# A helical minibinder against an Enterocloster DUF6630 protein

The starting design was a 63-residue minibinder with two helices joined by a loop, set against a DUF6630 domain-containing protein from Enterocloster.

Target sequence: MGFLDRFRKPEKAESQKPAGAGEAGYRQPILEIARLISDGDQEVMGEAAECVSDPKRYFEVHIDRYEERGIEDSDDLELIQWLGLVDILESRGWVCERDWKDELGDFLHFMGKLTGMAANRLSLEREWFDEDGDIQQWCRILDGKWSAREICTAALDLESDCYVLFPCKKSDLEELRHLAGSIHRRIDLAARM

Starting binder: KKLTEEEKEAIAKELEREFYRALGAIYVEFGKDLTPEDFDLVNEILSEIYMKKFEEDVEKAEQ

Computed backbone of the complex, before any changes:
């Protein structure tokens, strides 16, 4: 049940511990995605390691986050880890989750607060954008404006009406696509979502 | 003087945070070269270290 259980010597019952090849195959991509997006942020990587090492316990510890998303149990450990990754990244300011109906002022506010904005020395200018546009159009504009710095705007796909947005080094995008694809998830340019 | 279960849980909780921070740091340093089996081995080794540290911290606090 708790963390203490892993510190005790196993008895026969622990031989039933699920080590599942699926979980092991899911763990490395989640950790590498977290590392690439957060530039190895220590707090992100520690919590991501917690999430992938014991996703059922992670669900229990952070039940309020999962209930807010309508996830009521930990039966789908892969989903627990995917959503956990997003929540971990957002909690440290590496991504922002925006509704498809977002207004430009709010979009600029939350994008501008991302840790990756400062880390990549990016700027936002309201006059670049059409206020009547949408997230895809605005991200396409950012892709153009940030191209000289080799940065684009990417998203993690939750298969929802929301965009989970982050500034992404162009050199990382193909690896992020591959990593997400390897666990049947999607990361891509936000403008292509 | 024996620690209550609540006091032991507090010690374990701090060690859990330290454990995962260490595991994450090892991944950042070496993770591109770690196989899933290597990651499991690192996890196992750290678990043994932190179990020993938990036992030591409890003993120290109970003295």
């Amino acid at each position: 049940m708790g963390f203490l259980d892993r510190f005790r010597k196993p008895e026969k019952a622990e031989s039933q511990k699920p080590a599942g090849a699926g979980e092991a195959g899911y763990r490395q991509p989640i950790l590498e995605i977290a590392r690439l997006i957060s530039d190895g942020d220590q707090e992100v990587m520690g919590e991501a390691a917690e999430c992938v090492s014991d996703p059922k316990r992670y669900f229990e510890v952070h039940i309020d986050r999962y209930e807010e998303r309508g996830i009521e149990d930990s039966d789908d450990l892969e989903l627990i880890q995917w959503l956990g990754l997003v929540d971990i990244l957002e909690s440290r300011g590496w991504v922002c989750e925006r509704d498809w109906k977002d207004e430009l002022g709010d979009f600029l506010h939350f994008m501008g607060k991302l840790t990756g904005m400062a880390a990549n020395r990016l700027s936002l200018e309201r006059e670049w954008f059409d206020e009547d546009g949408d997230i895809q159009q605005w991200c396409r504009i950012l892709d153009g404006k940030w191209s000289a710095r080799e940065i684009c705007t990417a998203a993690l796909d939750l298969e929802s009406d929301c965009y989970v947005l982050f500034p992404c080094k162009k050199s990382d995008l193909e690896e992020l696509r591959h990593l997400a694809g390897s666990i049947h998830r999607r990361i891509d340019l936000a403008a292509r979502m | 003087k024996k620690l209550t279960e609540e006091e032991k849980e507090a010690i374990a909780k701090e060690l859990e945070r330290e454990f995962y921070r260490a595991l994450g740091a090892i991944y950042v340093e070496f993770g591109k070269d770690l196989t899933p089996e290597d990651f499991d081995l690192v996890n196992e080794i750290l678990s043994e270290i932190y179990m020993k540290k938990f036992e030591e911290d409890v003993e120290k606090a109970e003295q």

On the binder's first helix, Tyr20 and Leu23 rested on target Ala49, while Tyr27 lay against target Leu31, Glu32 and Met45. Binder Glu16, Arg21 and Asp40 formed salt bridges with target Arg57, Glu43 and Arg27, respectively. Binder aromatic rings also met Phe3 and Phe7 near the target's N-terminus.

All structures and binding outcomes here were computed, not measured. Each design was compared with the parent, the best design up to that point.

## The first helix and its neighbours

The G24A design was predicted to bind the target worse. Binder Gly24 had grazed target Met45, Gly46 and Ala49. Alanine packed against Met45, but binder Tyr27 and Val28 lost that residue, suggesting that even a methyl group crowded this spot.

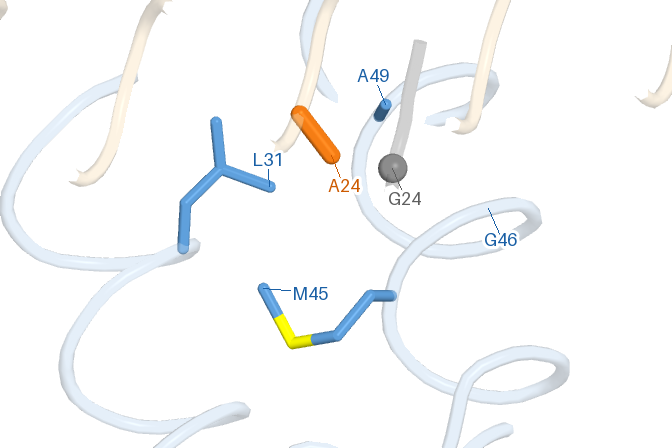
G24A beside target Leu31, Met45, Gly46 and Ala49, with the old side chain gray, the new one orange and the target blue. Here and below, any dashes link polar atoms that lie close in one sampled model; only those that persist from model to model count as bonds in the text.

Carrying Y27W and D33S, the binder was expected to attach more firmly, and it became the parent. Trp27 kept the tyrosine's packing on target Leu31, Glu32 and Met45 and a hydrogen bond to Glu32, while also reaching Gln28. Binder Leu34 and Pro36 engaged Gln28 too. The broader ring plausibly covered this patch better, though it was not tested apart from the swap at 33, where neither residue had a lasting target contact.

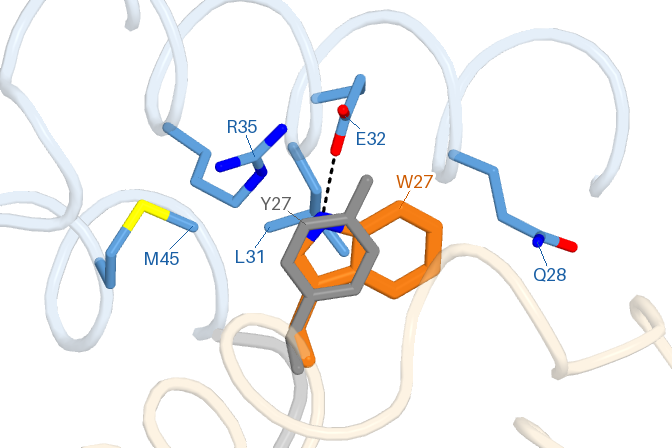
Y27W with target Gln28, Leu31, Glu32, Arg35 and Met45.

The binder was altered by L15W and L23T, and its modelled grip loosened. Trp15 only brushed target Phe7, and Thr23 still sat on target Ala49. Threonine is smaller, more polar and less suited to helices than leucine, which may have mattered, but the contacts showed no clear cause.

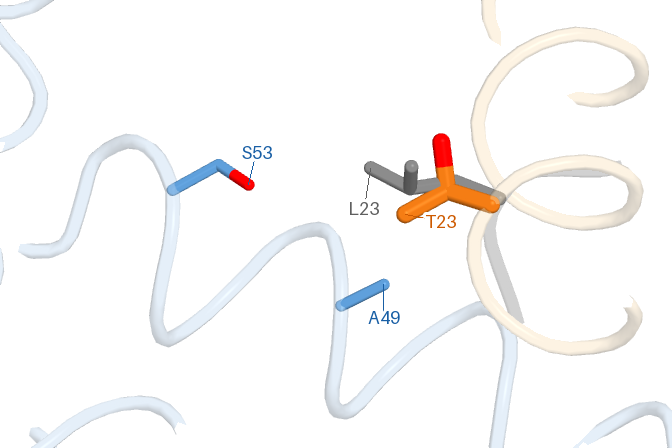
L23T near target Ala49 and Ser53.

With W27Y and Y50F, predicted binding was worse. The restored tyrosine no longer reached target Gln28, and binder Val28 and Pro36 let go of target Arg35 and Gln28, respectively. Phe50 made only a glancing contact with target Phe7. This again pointed toward tryptophan at 27, without isolating it.

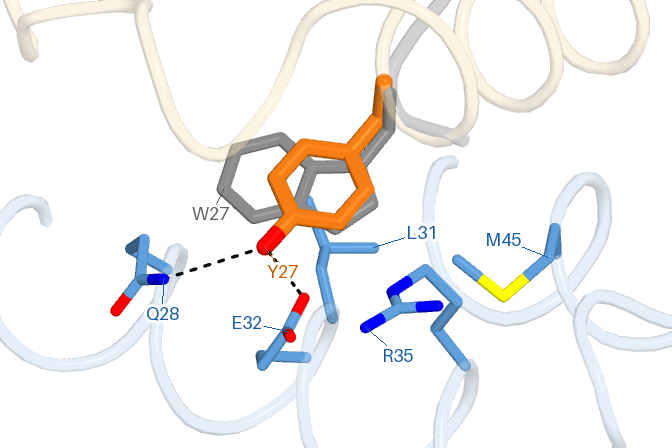
W27Y with target Gln28, Leu31, Glu32, Arg35 and Met45.

Carrying E9R and Y20S, the binder was predicted to attach far less firmly, and no reliable pose emerged. In the parent, binder Glu9 had no regular partner, whereas Tyr20 hydrogen-bonded to target Arg6 and covered Arg6, Ala49 and Glu50. Serine was probably too short to span that surface.

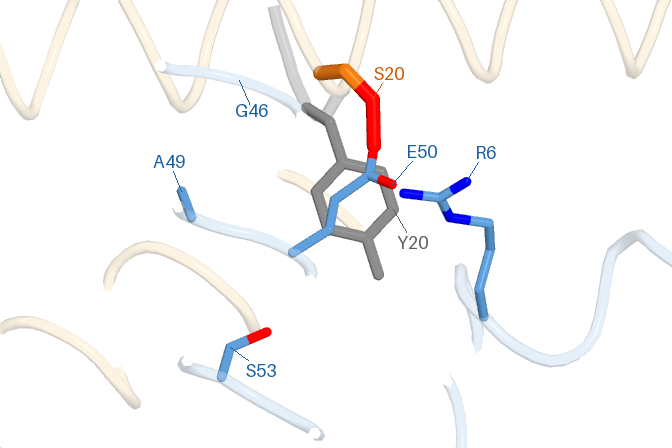
Y20S near target Arg6, Gly46, Ala49, Glu50 and Ser53.

The swaps E16K and G24R greatly loosened the computed grip and left the binder's placement uncertain. Lysine put a positive charge where binder Glu16 had paired with target Arg57, and arginine brought bulk to the close approach to target Met45, Gly46 and Ala49. Either could have disrupted docking.

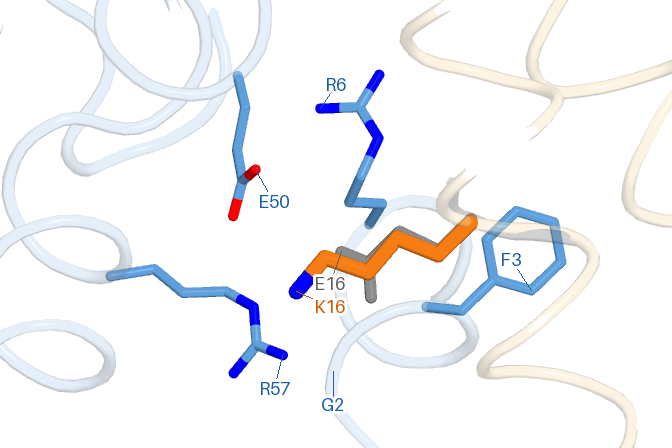
E16K laid onto the parent's pose, with target Gly2, Phe3, Arg6, Glu50 and Arg57.

## The second helix and the central aromatics

The V42S design was predicted to bind worse. Neither residue held a target contact, and binder Phe19 actually regained target Phe3, so the contacts did not explain the drop. Valine may have supported the binder's own fold.

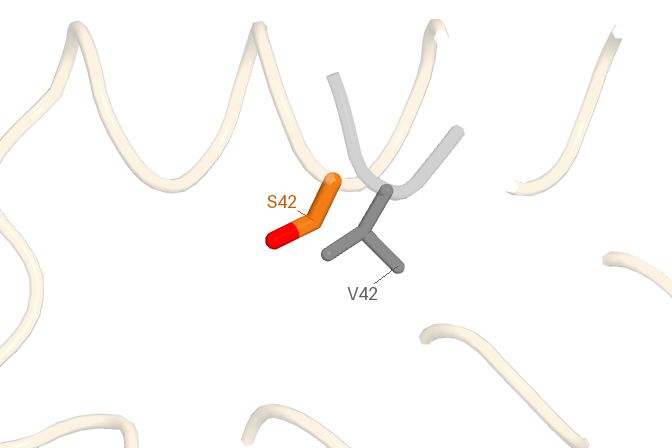
V42S, with no target residue near enough to draw.

With Y20R and L23H, the binder was expected to attach far less firmly, and it had no dependable pose. Both swaps replaced residues covering target Ala49 with more polar ones. A methyl group offers them no hydrogen-bonding partner, and binder Arg20 may also have been repelled by target Arg6.

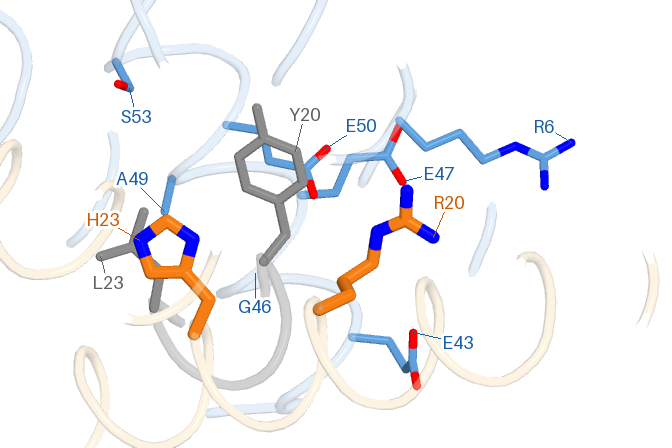
Y20R and L23H near target Arg6, Glu43, Gly46, Glu47, Ala49, Glu50 and Ser53.

The swap E44P left the modelled grip about as it was, and the parent was retained. Neither residue consistently touched the target. The binder lost its Leu34 and Pro36 contacts with target Gln28, but gained others, including Phe54 on target Phe7 and a salt bridge from Lys32 to target Glu32. These may have offset the losses, although proline usually strains a helix.

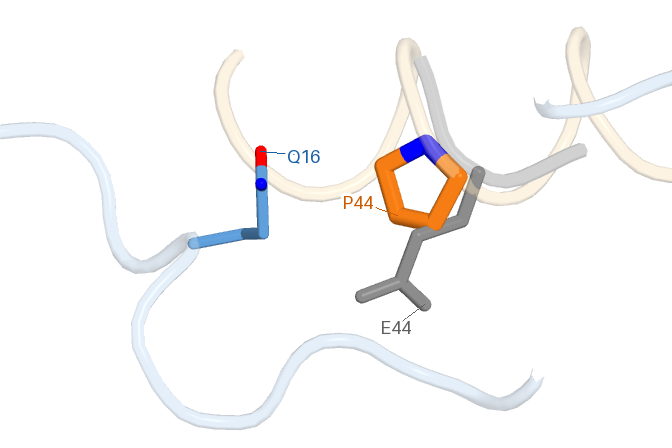
E44P with target Gln16.

For Y20H and M51Y, the prediction was weaker binding. His20 kept only target Glu50, giving up the tyrosine's hold on Arg6 and Ala49. Tyr51 stayed on target Phe7 but traded Leu4 for Arg8. Both swaps gave up nonpolar packing, so either could have been responsible.

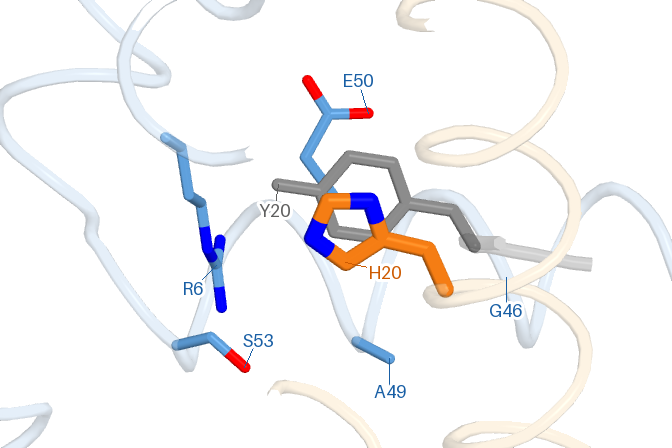
Y20H near target Arg6, Gly46, Ala49, Glu50 and Ser53.

Carrying W27N and N43L, the binder was computed to attach much less firmly. Asn27 retained only target Leu31 from the tryptophan's broad footprint. Leucine at 43 could not make the asparagine's hydrogen bond to target Arg6, and merely skimmed Phe7, Arg27 and Ser53.

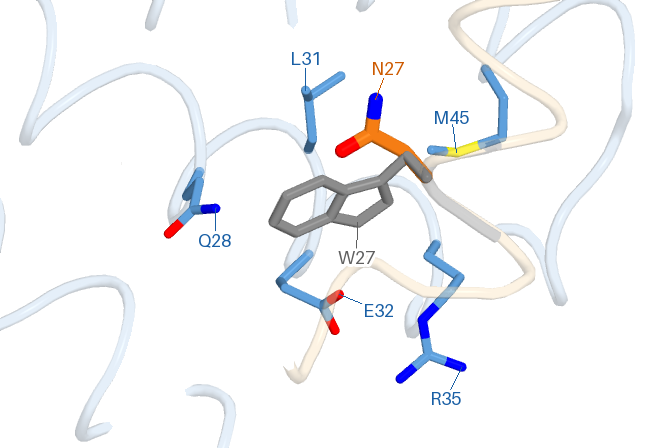
W27N with target Gln28, Leu31, Glu32, Arg35 and Met45.

## Facing the target's N-terminus and acidic helix

The binder was altered by E16K and L23W, and its predicted grip loosened sharply. Lys16 formed a salt bridge with target Glu50, replacing the glutamate's link to Arg57. Trp23 remained on target Ala49, but binder Tyr20 lost Ala49 and moved toward Gly46 and Glu47, while binder Trp27 lost its hydrogen bond to target Glu32. The bulky ring may have displaced its neighbours.

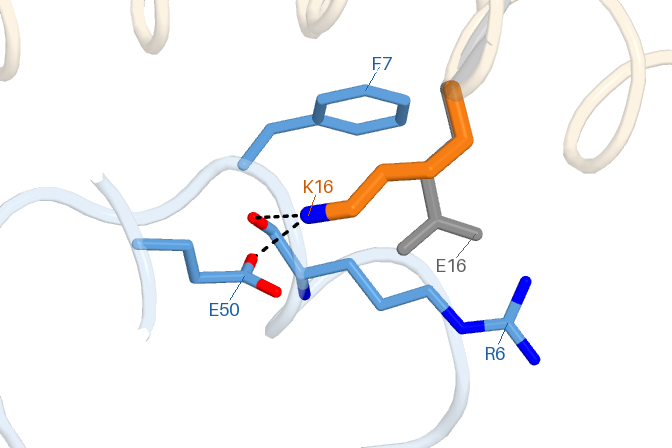
E16K with target Arg6, Phe7 and Glu50, the parent laid onto the new pose.

The F19K design was predicted to bind better and became the parent. Binder Phe19 had leaned on target Arg6, whereas Lys19 lay against Phe7. Binder Ala12 now met Arg6, and binder Ser47 hydrogen-bonded to the backbone of Phe7. Lysine's long, flexible stem probably suited that ring and let the target's N-terminus settle, outweighing losses such as the hydrogen bond from binder Trp27 to target Glu32.

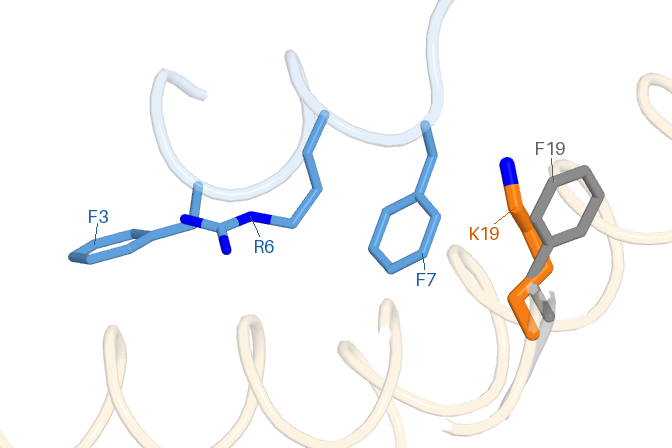
F19K with target Phe3, Arg6 and Phe7.

Carrying L23N and E44D, the binder was expected to attach far less firmly. Asn23 touched target Gly46 instead of Ala49. Glu44 had formed a salt bridge with target Lys9 in this parent, and the shorter aspartate kept the contact but not the bridge. Lost nonpolar cover and lost reach were both plausible causes.

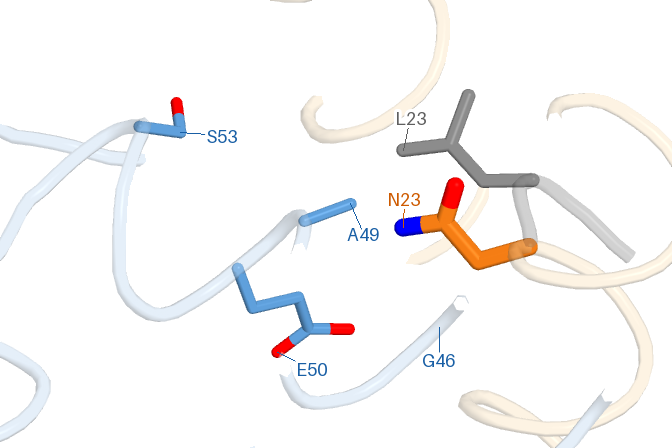
L23N near target Gly46, Ala49, Glu50 and Ser53.

The swaps R21L and L34F tightened the modelled grip, and both were carried forward. Leu21 still packed on target Glu43, though without arginine's salt bridge. Phe34 only grazed target Gln28, and the backbone hydrogen bond to that residue passed from binder position 34 to Gly31. Binder Phe39 also reached target Ser53. A subtle reseating may have helped, but neither swap could be credited alone.

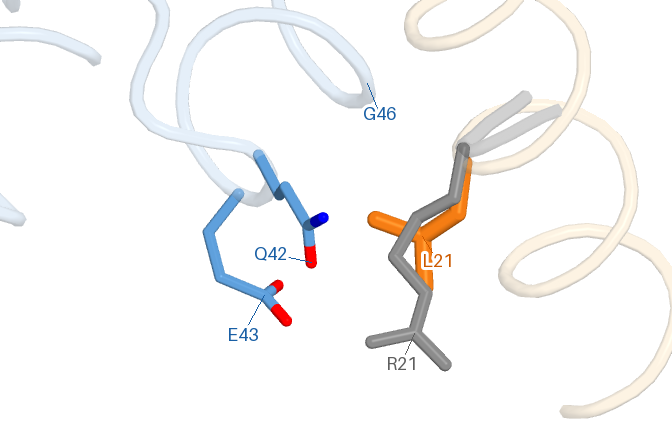
R21L with target Gln42, Glu43 and Gly46.

With K19A, predicted binding was worse, and the pose shifted. Ala19 touched target Phe3 rather than Phe7. Binder Glu5, Lys8 and Glu9 lost Phe3, while binder Lys8 and Ala12 moved onto Phe7. Alanine was apparently too short to hold the arrangement that lysine had supported.

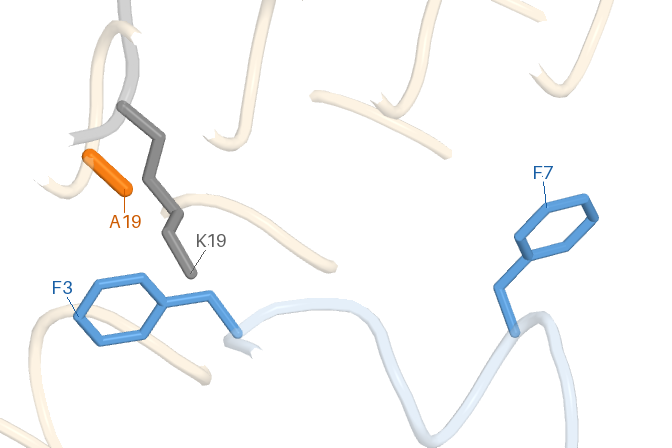
K19A with target Phe3 and Phe7.

## The interface as a whole

The best design carried F19K, R21L, Y27W, D33S and L34F. It was predicted to bind far better than the start, with a confidently modelled interface.

Final binder: KKLTEEEKEAIAKELEREKYLALGAIWVEFGKSFTPEDFDLVNEILSEIYMKKFEEDVEKAEQ

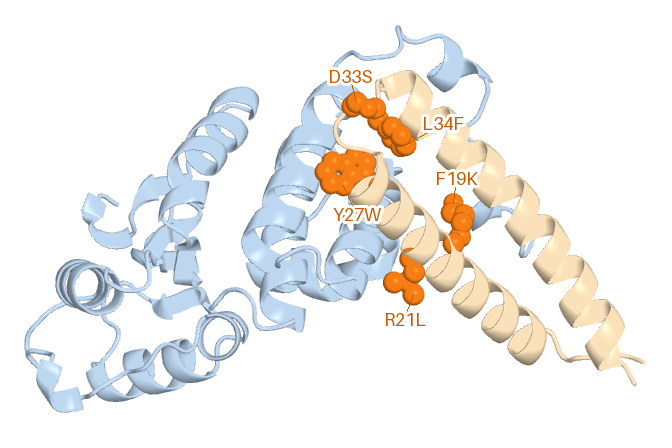
The final complex, with the target pale blue, the binder pale orange and side chains that differ from the start as orange spheres.

The predictions favored a broad aromatic at binder position 27, preferably tryptophan, over target Gln28, Leu31, Glu32 and Met45. They also favored Tyr20 and Leu23 covering target Ala49, with side-chain-free Gly24 beside them. At binder position 19, lysine did better than phenylalanine or alanine, joining Ser47, Tyr50 and Met51 around target Phe7.

Acidic binder residues met the target's basic ones: Glu16 with Arg6 and Arg57, Asp40 with Arg27, and Glu44 with Lys9. Leucine at 21 and phenylalanine at 34 were favored as a pair, despite costing a salt bridge.

The changes to avoid in these predictions were a side chain at 24, alanine at 19 and serine at 42, each tested alone. Lysine at 16, smaller residues at 27, and every replacement tried at 20 or 23 also fared poorly, though always alongside another swap.